Nanobody variants against a bacterial DUF4031 protein

The target was a small bacterial protein containing DUF4031, a domain of unknown function. Its binding site was built largely from helices, with neighboring strands and loops, and mixed charged side chains with several methionines and a tryptophan.

Target sequence: MAVYVDRARHPFRGMMMCHMLADSLDELHAMALAIGMKREWFQPISTPHYDLDVELRAMAVERGAIEIDRKRTVQIIREWRKMKLRSADIPVRMI

Starting nanobody (VHH) sequence: QVQLVESGGGLVQAGGSLRLSCAASGYTSSIFRNGWYRQAPGKERELVAGIVVSNGATYYADSVKGRFTISRDNAKNTVYLQMNSLKPEDTAVYYCAATSYSDRYRRYWGQGTQVTVSS

Nothing here was measured in a lab: both the structures and the effects on binding are computational predictions. A script chose the swaps, and each mutant was compared with the parent sequence, meaning the best design up to that point. Swaps always refer to the binder, and numbering runs sequentially along each chain rather than following an antibody scheme.

1. The R33Y mutant's predicted affinity probably sank below that of the parent sequence. The binder's Arg33, in CDR1, had formed salt bridges with target Asp53 and Glu55 while resting against Glu55, Leu56 and Met59. With tyrosine, the complex could not be modelled reliably. A bulky neutral ring may have been a poor fit for this acidic spot.

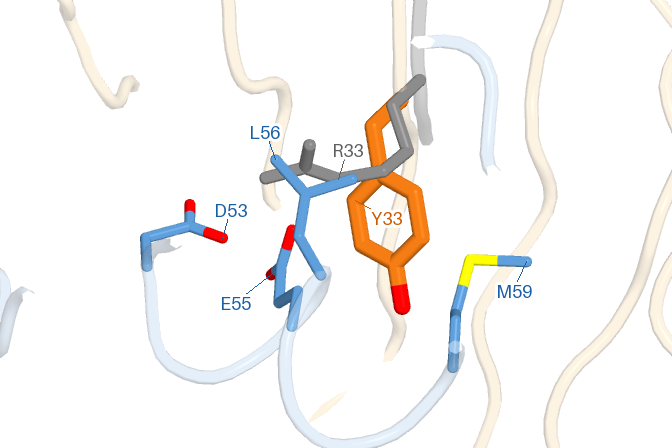
R33Y near target Asp53, Glu55, Leu56 and Met59, with the old side chain in gray, the new one in orange and target residues in blue. Here and below, any dashes link polar atoms that lie close in one sampled model; the text counts only contacts that most of the models share.

2. V52Y was compared with the parent sequence, and its computed binding was judged worse. In the binder's CDR2, Val52 had nestled against target Ile35 and Met59. The mutant had no dependable placement on the target, so crowding by the much larger tyrosine is only a plausible explanation.

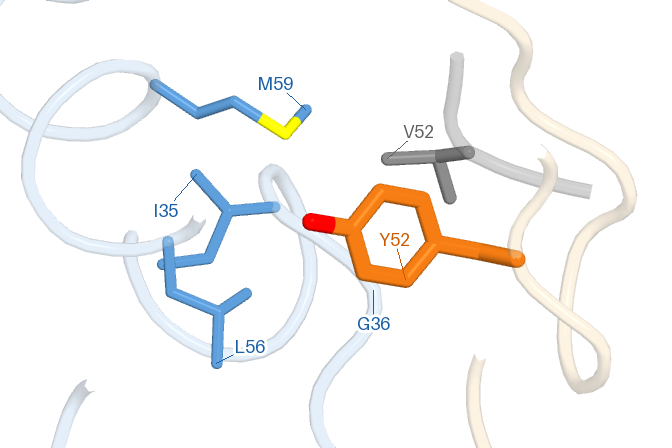
V52Y beside target Ile35, Gly36, Leu56 and Met59.

3. With R33G, predicted binding dropped. Glycine has no side chain to replace the binder arginine's salt bridges to target Asp53 and Glu55, and no convincing bound structure emerged. Together with the tyrosine result, this suggested that those acids needed a polar partner of suitable shape.

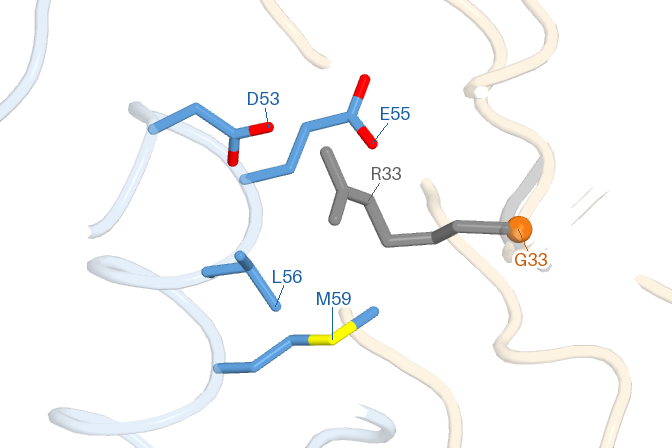
R33G laid onto the parent sequence's pose, with target Asp53, Glu55, Leu56 and Met59.

4. The D103E mutant's modelled affinity probably fell short of the parent sequence's. The binder's Asp103, in CDR3, had made a backbone hydrogen bond to target Arg13, and the mutant's binding geometry was uncertain. Glutamate keeps the same charge and backbone atoms, so the old contact did not explain the loss.

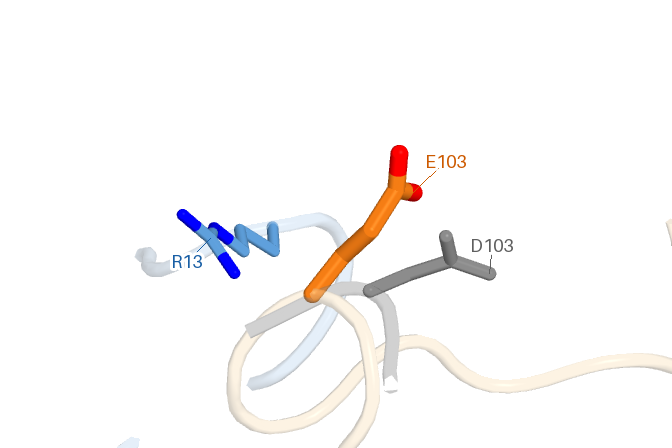
D103E next to target Arg13.

5. Set against the parent sequence, F32L was predicted to bind far better. The binder's Phe32, in CDR1, had leaned on target Trp41, and leucine did the same. Elsewhere, binder Tyr105 gained packing against target Asp53, while binder Arg33 and Tyr101 stopped packing against target Glu55 and Lys38, respectively. These shifts did not obviously account for so large a gain, though a smaller hydrophobic side chain may have fitted more easily. F32L was carried forward.

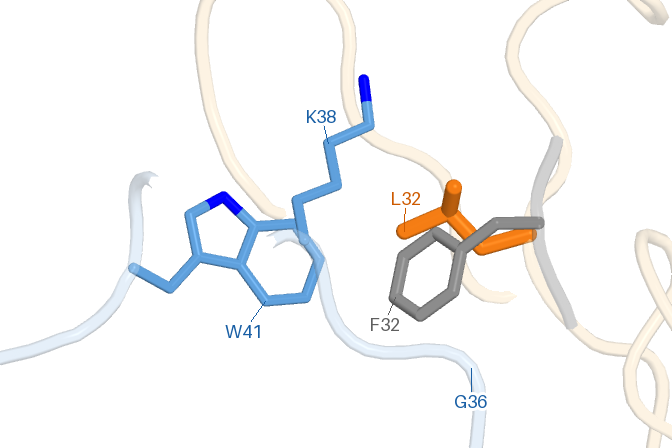
F32L with target Gly36, Lys38 and Trp41.

6. Given V52A+Y105V, computed binding rose. In CDR2, the binder's Val52 had pressed against target Met59, whereas alanine only grazed Ile35, Gly36 and Met59. In CDR3, the binder's Tyr105 had contacted target Met15 and hydrogen-bonded to Asp53. Valine instead lay against target Met15 and Met17 and made a backbone-to-backbone hydrogen bond with Arg13. Binder Asn55 also gained a hydrogen bond to the backbone of target Leu33, and binder Tyr101 reached target Arg13. Smaller side chains may have let the loops settle closer, but neither swap could be credited alone. Both were kept.

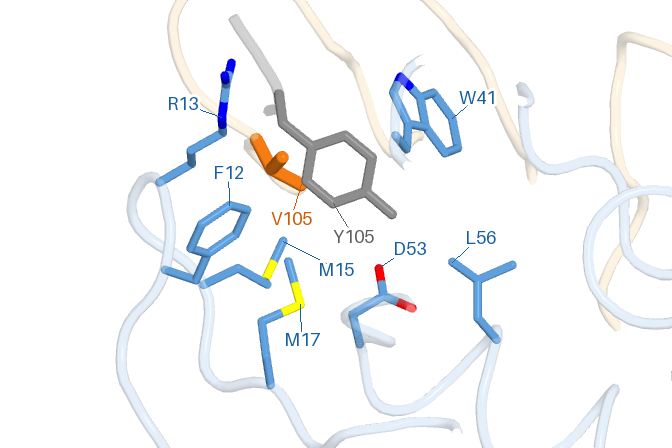
Y105V among target Phe12, Arg13, Met15, Met17, Trp41, Asp53 and Leu56.

7. The predicted affinity of S54A+S102P probably sank below the parent sequence's. The binder's Ser54, in CDR2, had hydrogen-bonded to the backbone of target Gly36, and its Ser102, in CDR3, had brushed target Arg13. Neither replacement held a lasting contact, and binder Tyr101 came away from target Arg13. The missing hydroxyl at position 54, a loop constrained by proline, or both could have been responsible.

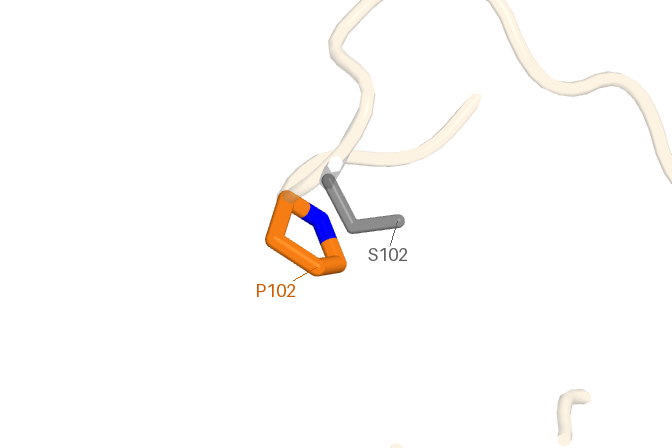
S102P, with no target residue close enough to be drawn.

8. When V105P was weighed against the parent sequence, its modelled binding was judged worse. Proline in the binder's CDR3 kept valine's contact with target Met15 but lost Met17 and the backbone hydrogen bond with Arg13. Proline lacks an amide hydrogen and restricts backbone angles, which likely made it unsuitable where the two main chains paired.

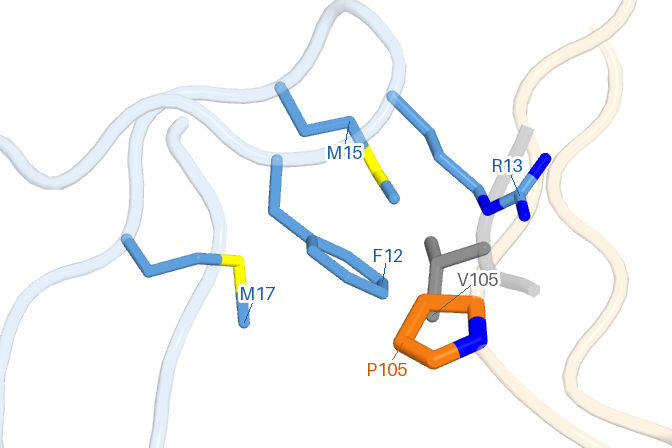
V105P beside target Phe12, Arg13, Met15 and Met17.

9. With Y101M, predicted binding stayed about level. The binder's Tyr101, in CDR3, had rested on target Arg13 and Trp41, and methionine retained only Trp41. A flexible hydrophobic side chain apparently served as well as the ring in this setting, and the contact with Arg13 seemed to matter little. The parent sequence kept its tyrosine.

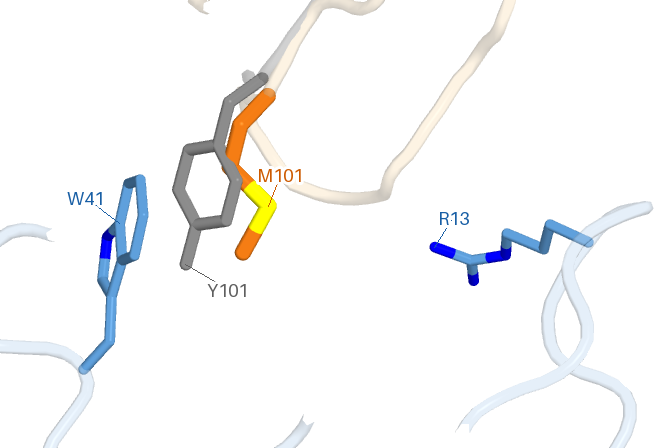
Y101M near target Arg13 and Trp41.

10. The V53A+R104Y mutant's computed affinity probably dropped below that of the parent sequence. Binder position 53, in CDR2, had no consistent contact as either valine or alanine. In CDR3, the binder's Arg104 had skimmed target Arg13 and Gly14, and tyrosine settled more firmly on Arg13. However, binder Tyr59 and Tyr60 lost their contacts with target Glu62, and binder Tyr101 lost target Arg13. The local gain may have come at the expense of the wider fit, though the swaps' effects could not be separated.

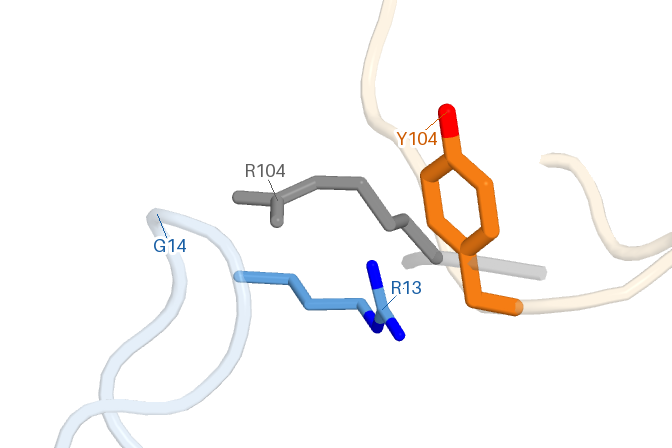
R104Y beside target Arg13 and Gly14.

11. R104W, assessed against the parent sequence, was predicted to bind worse. Like tyrosine, tryptophan replaced the binder arginine's glancing contacts with packing against target Arg13, and binder Tyr101 again lost that residue. Y101M had given up the same contact without penalty, so the cause remained unclear. Aromatic rings often pair well with arginine, but neither mutant with a ring here came out ahead.

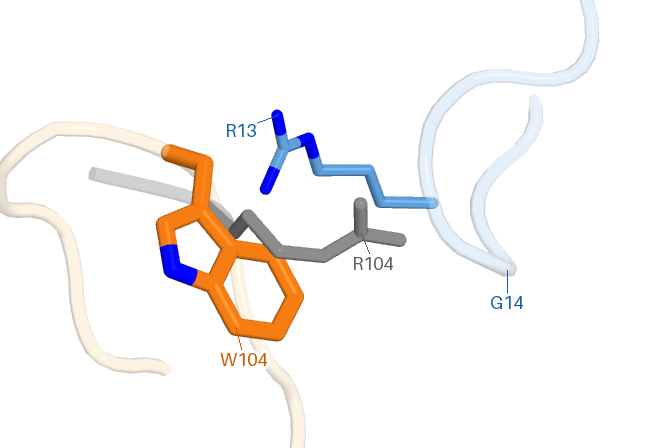
R104W next to target Arg13 and Gly14.

12. Given R33H, modelled binding rose. The binder's Arg33 had formed salt bridges with target Asp53 and Glu55. Histidine hydrogen-bonded to both instead, kept the contact with target Leu56 and added packing against Glu55. Binder Leu32 moved from target Trp41 to Lys38, and binder Tyr101 gained target Met17 and Met37, although binder Tyr59 and Tyr60 let go of target Glu62. A compact polar ring may have satisfied the acids while leaving room for Tyr101, a balance that tyrosine and glycine, tried in the starting design, perhaps could not strike. R33H joined the parent sequence.

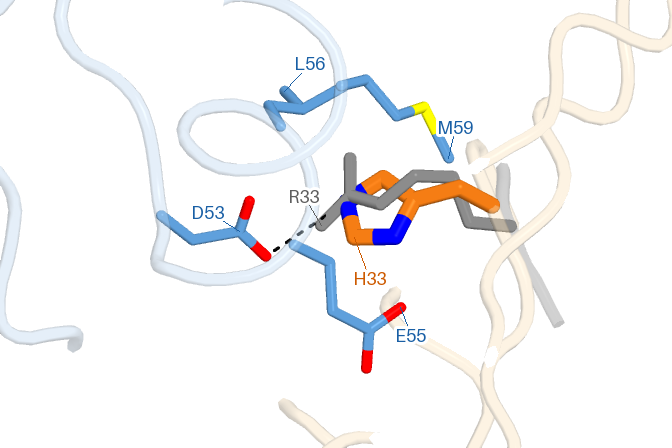
R33H with target Asp53, Glu55, Leu56 and Met59.

13. The Y101N mutant's predicted affinity probably sank far below the parent sequence's. By now the binder's Tyr101 sat among target Met17, Met37, Trp41 and Leu56. Asparagine gave up that packing for a hydrogen bond to target Arg13. It was presumably too short and polar to cover the hydrophobic patch, and new contacts elsewhere, including binder Thr99 on target Met15, did not compensate.

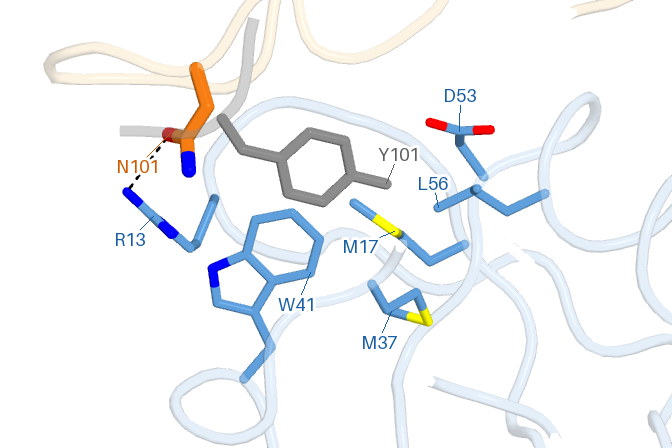
Y101N with target Arg13, Met17, Met37, Trp41, Asp53 and Leu56.

14. N55D was compared with the parent sequence, and its computed binding was judged far worse. The binder's Asn55, in CDR2, had hydrogen-bonded to the backbone of target Leu33 and Ala34. Aspartate merely rested against Ala34, and binder Thr58 lost its backbone hydrogen bond to target Arg63. Asparagine's amide can donate hydrogen bonds to carbonyl oxygens, while the similarly shaped aspartate offers only acceptors and a negative charge. That mismatch was the likely cause.

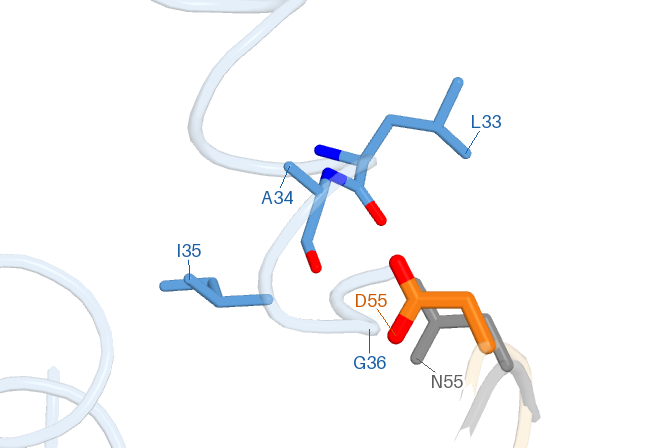
N55D alongside target Leu33, Ala34, Ile35 and Gly36.

15. With S102W, predicted binding dropped. In this parent sequence, the binder's Ser102 made a backbone hydrogen bond to target Arg13. Tryptophan lost it and only lightly touched target Arg13 and Trp41. Binder Val105 gained contact with target Trp41, but binder Tyr101 slipped off target Met17. The large ring may have disturbed CDR3 without finding a useful surface of its own.

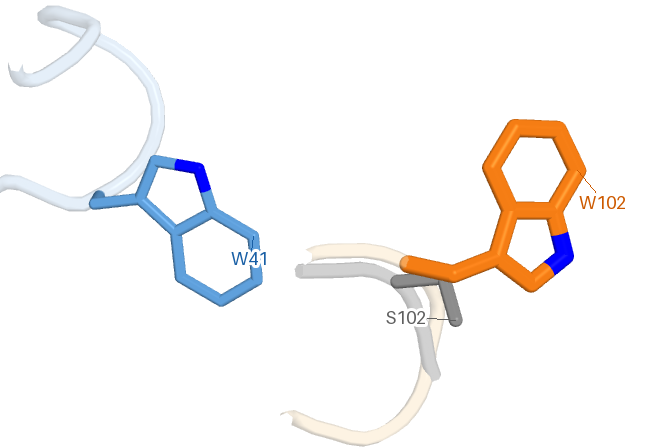
S102W near target Trp41.

16. The G35Y mutant's modelled affinity probably fell far below that of the parent sequence. The binder's Gly35, in CDR1, had scarcely reached target Glu55, whereas tyrosine pressed against it. Binder His33 lost its hydrogen bonds to target Asp53 and Glu55, contacting target Met59 and the Ile35 backbone instead. The added bulk seemed to displace histidine from the acids, suggesting that the space left by glycine was useful.

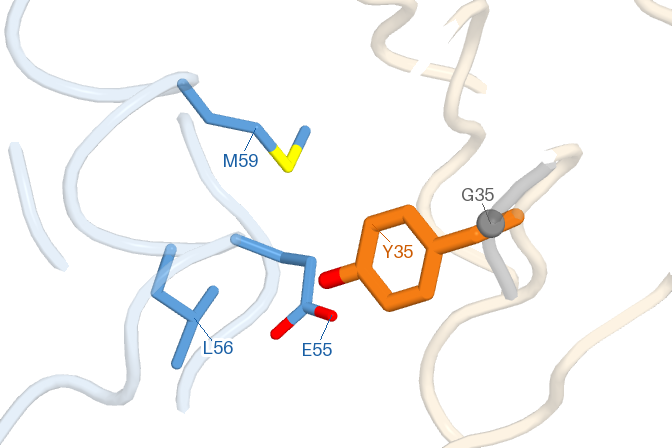
G35Y beside target Glu55, Leu56 and Met59.

17. Set against the parent sequence, N55W was predicted to bind worse. The binder's new tryptophan kept a hydrogen bond to the backbone of target Leu33 and lay against that residue, but lost asparagine's bond to Ala34. Binder Thr58 also lost its bond to target Arg63, while binder Gly35 gained a backbone bond to target Glu55. The indole NH can still act as a donor, which may explain why tryptophan cost less than aspartate.

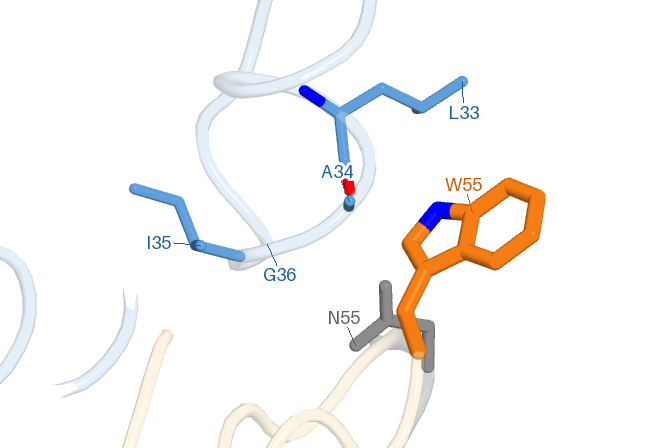
N55W alongside target Leu33, Ala34, Ile35 and Gly36.

18. Given Y101E, computed binding fell. Glutamate formed a salt bridge with target Lys38 and both touched and hydrogen-bonded to Trp41. However, it gave up the binder tyrosine's contacts with target Met17, Met37 and Leu56 and brought a negative charge close to target Glu40. Binder Ser102 also lost its bond to target Arg13. The new interactions may have softened the loss relative to asparagine, without making up for the hydrophobic packing.

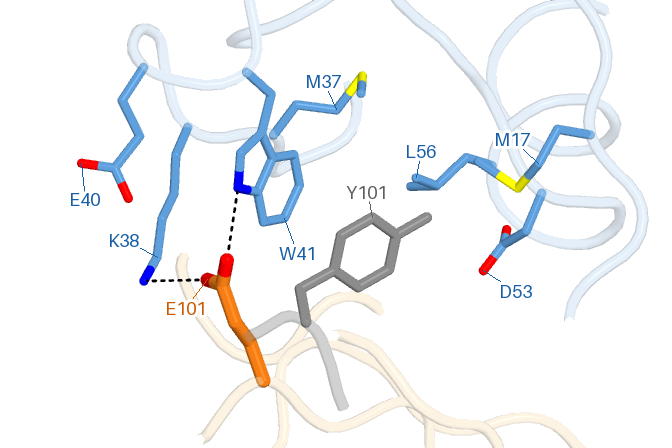
Y101E among target Met17, Met37, Lys38, Glu40, Trp41, Asp53 and Leu56.

19. The A52Q mutant's predicted affinity probably sank far below the parent sequence's. The binder's Ala52 had sat just within reach of target Ile35, Gly36 and Met59, and glutamine yielded no trustworthy model of the complex. Taken with V52Y, this suggested little room at this CDR2 position, and a polar amide may also have suited the greasy surroundings poorly.

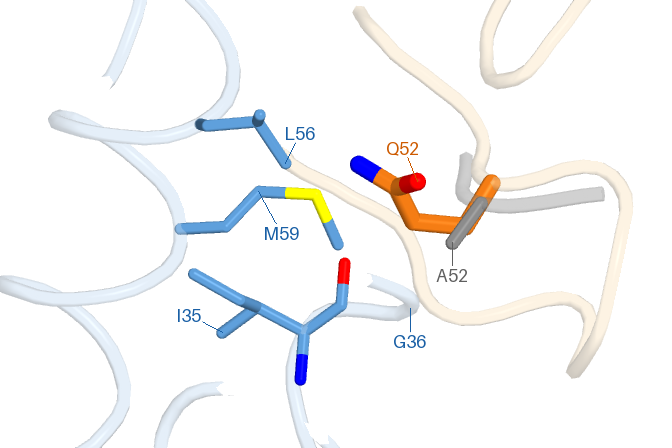
A52Q near target Ile35, Gly36, Leu56 and Met59.

The best design overall was mutant 12, which carried F32L+R33H+V52A+Y105V. It was predicted to bind far better than the starting nanobody, and its interface was modelled with confidence.

Final sequence: QVQLVESGGGLVQAGGSLRLSCAASGYTSSILHNGWYRQAPGKERELVAGIAVSNGATYYADSVKGRFTISRDNAKNTVYLQMNSLKPEDTAVYYCAATSYSDRVRRYWGQGTQVTVSS

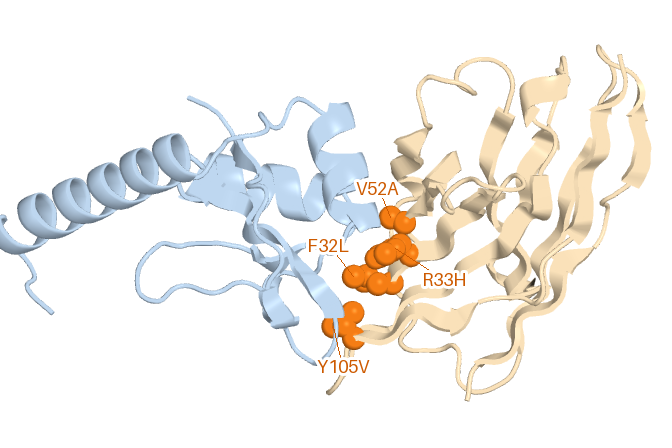
The whole final complex, with the target in pale blue, the binder in pale orange and side chains that differ from the start as orange spheres.

At the target's acidic Asp53 and Glu55, the predictions favored well-fitted polar partners. The binder's His33 hydrogen-bonded to both, its Arg107 supplied salt bridges, and its framework Tyr37 and Leu47 lay against target Glu55. Further along that helix, binder Tyr59 covered target Ala58 and Met59, binder Lys65 paired with target Glu62, and the backbone of binder Thr58 bonded to target Arg63. Of these binder positions, only 33 was varied.

On the target's hydrophobic patch of Met17, Met37, Trp41 and Leu56, the predictions favored a large, mostly nonpolar side chain at binder position 101. Tyrosine filled that role, and methionine matched it in a comparison made before R33H. They also favored leucine over phenylalanine at binder position 32, and asparagine at 55 as a donor to the target backbone. Alanine at 52 and valine at 105 were favored as a pair, with the valine lying on target Met15 and Met17.

The predictions argued against bulk at binder positions 35, 52 and 102, tyrosine or glycine at 33, aspartate or tryptophan at 55, asparagine or glutamate at 101, glutamate at 103, aromatic rings at 104 and proline at 105. Overall, they favored compact side chains around a well-seated Tyr101, with the hydrogen bonds to the target's backbone left intact.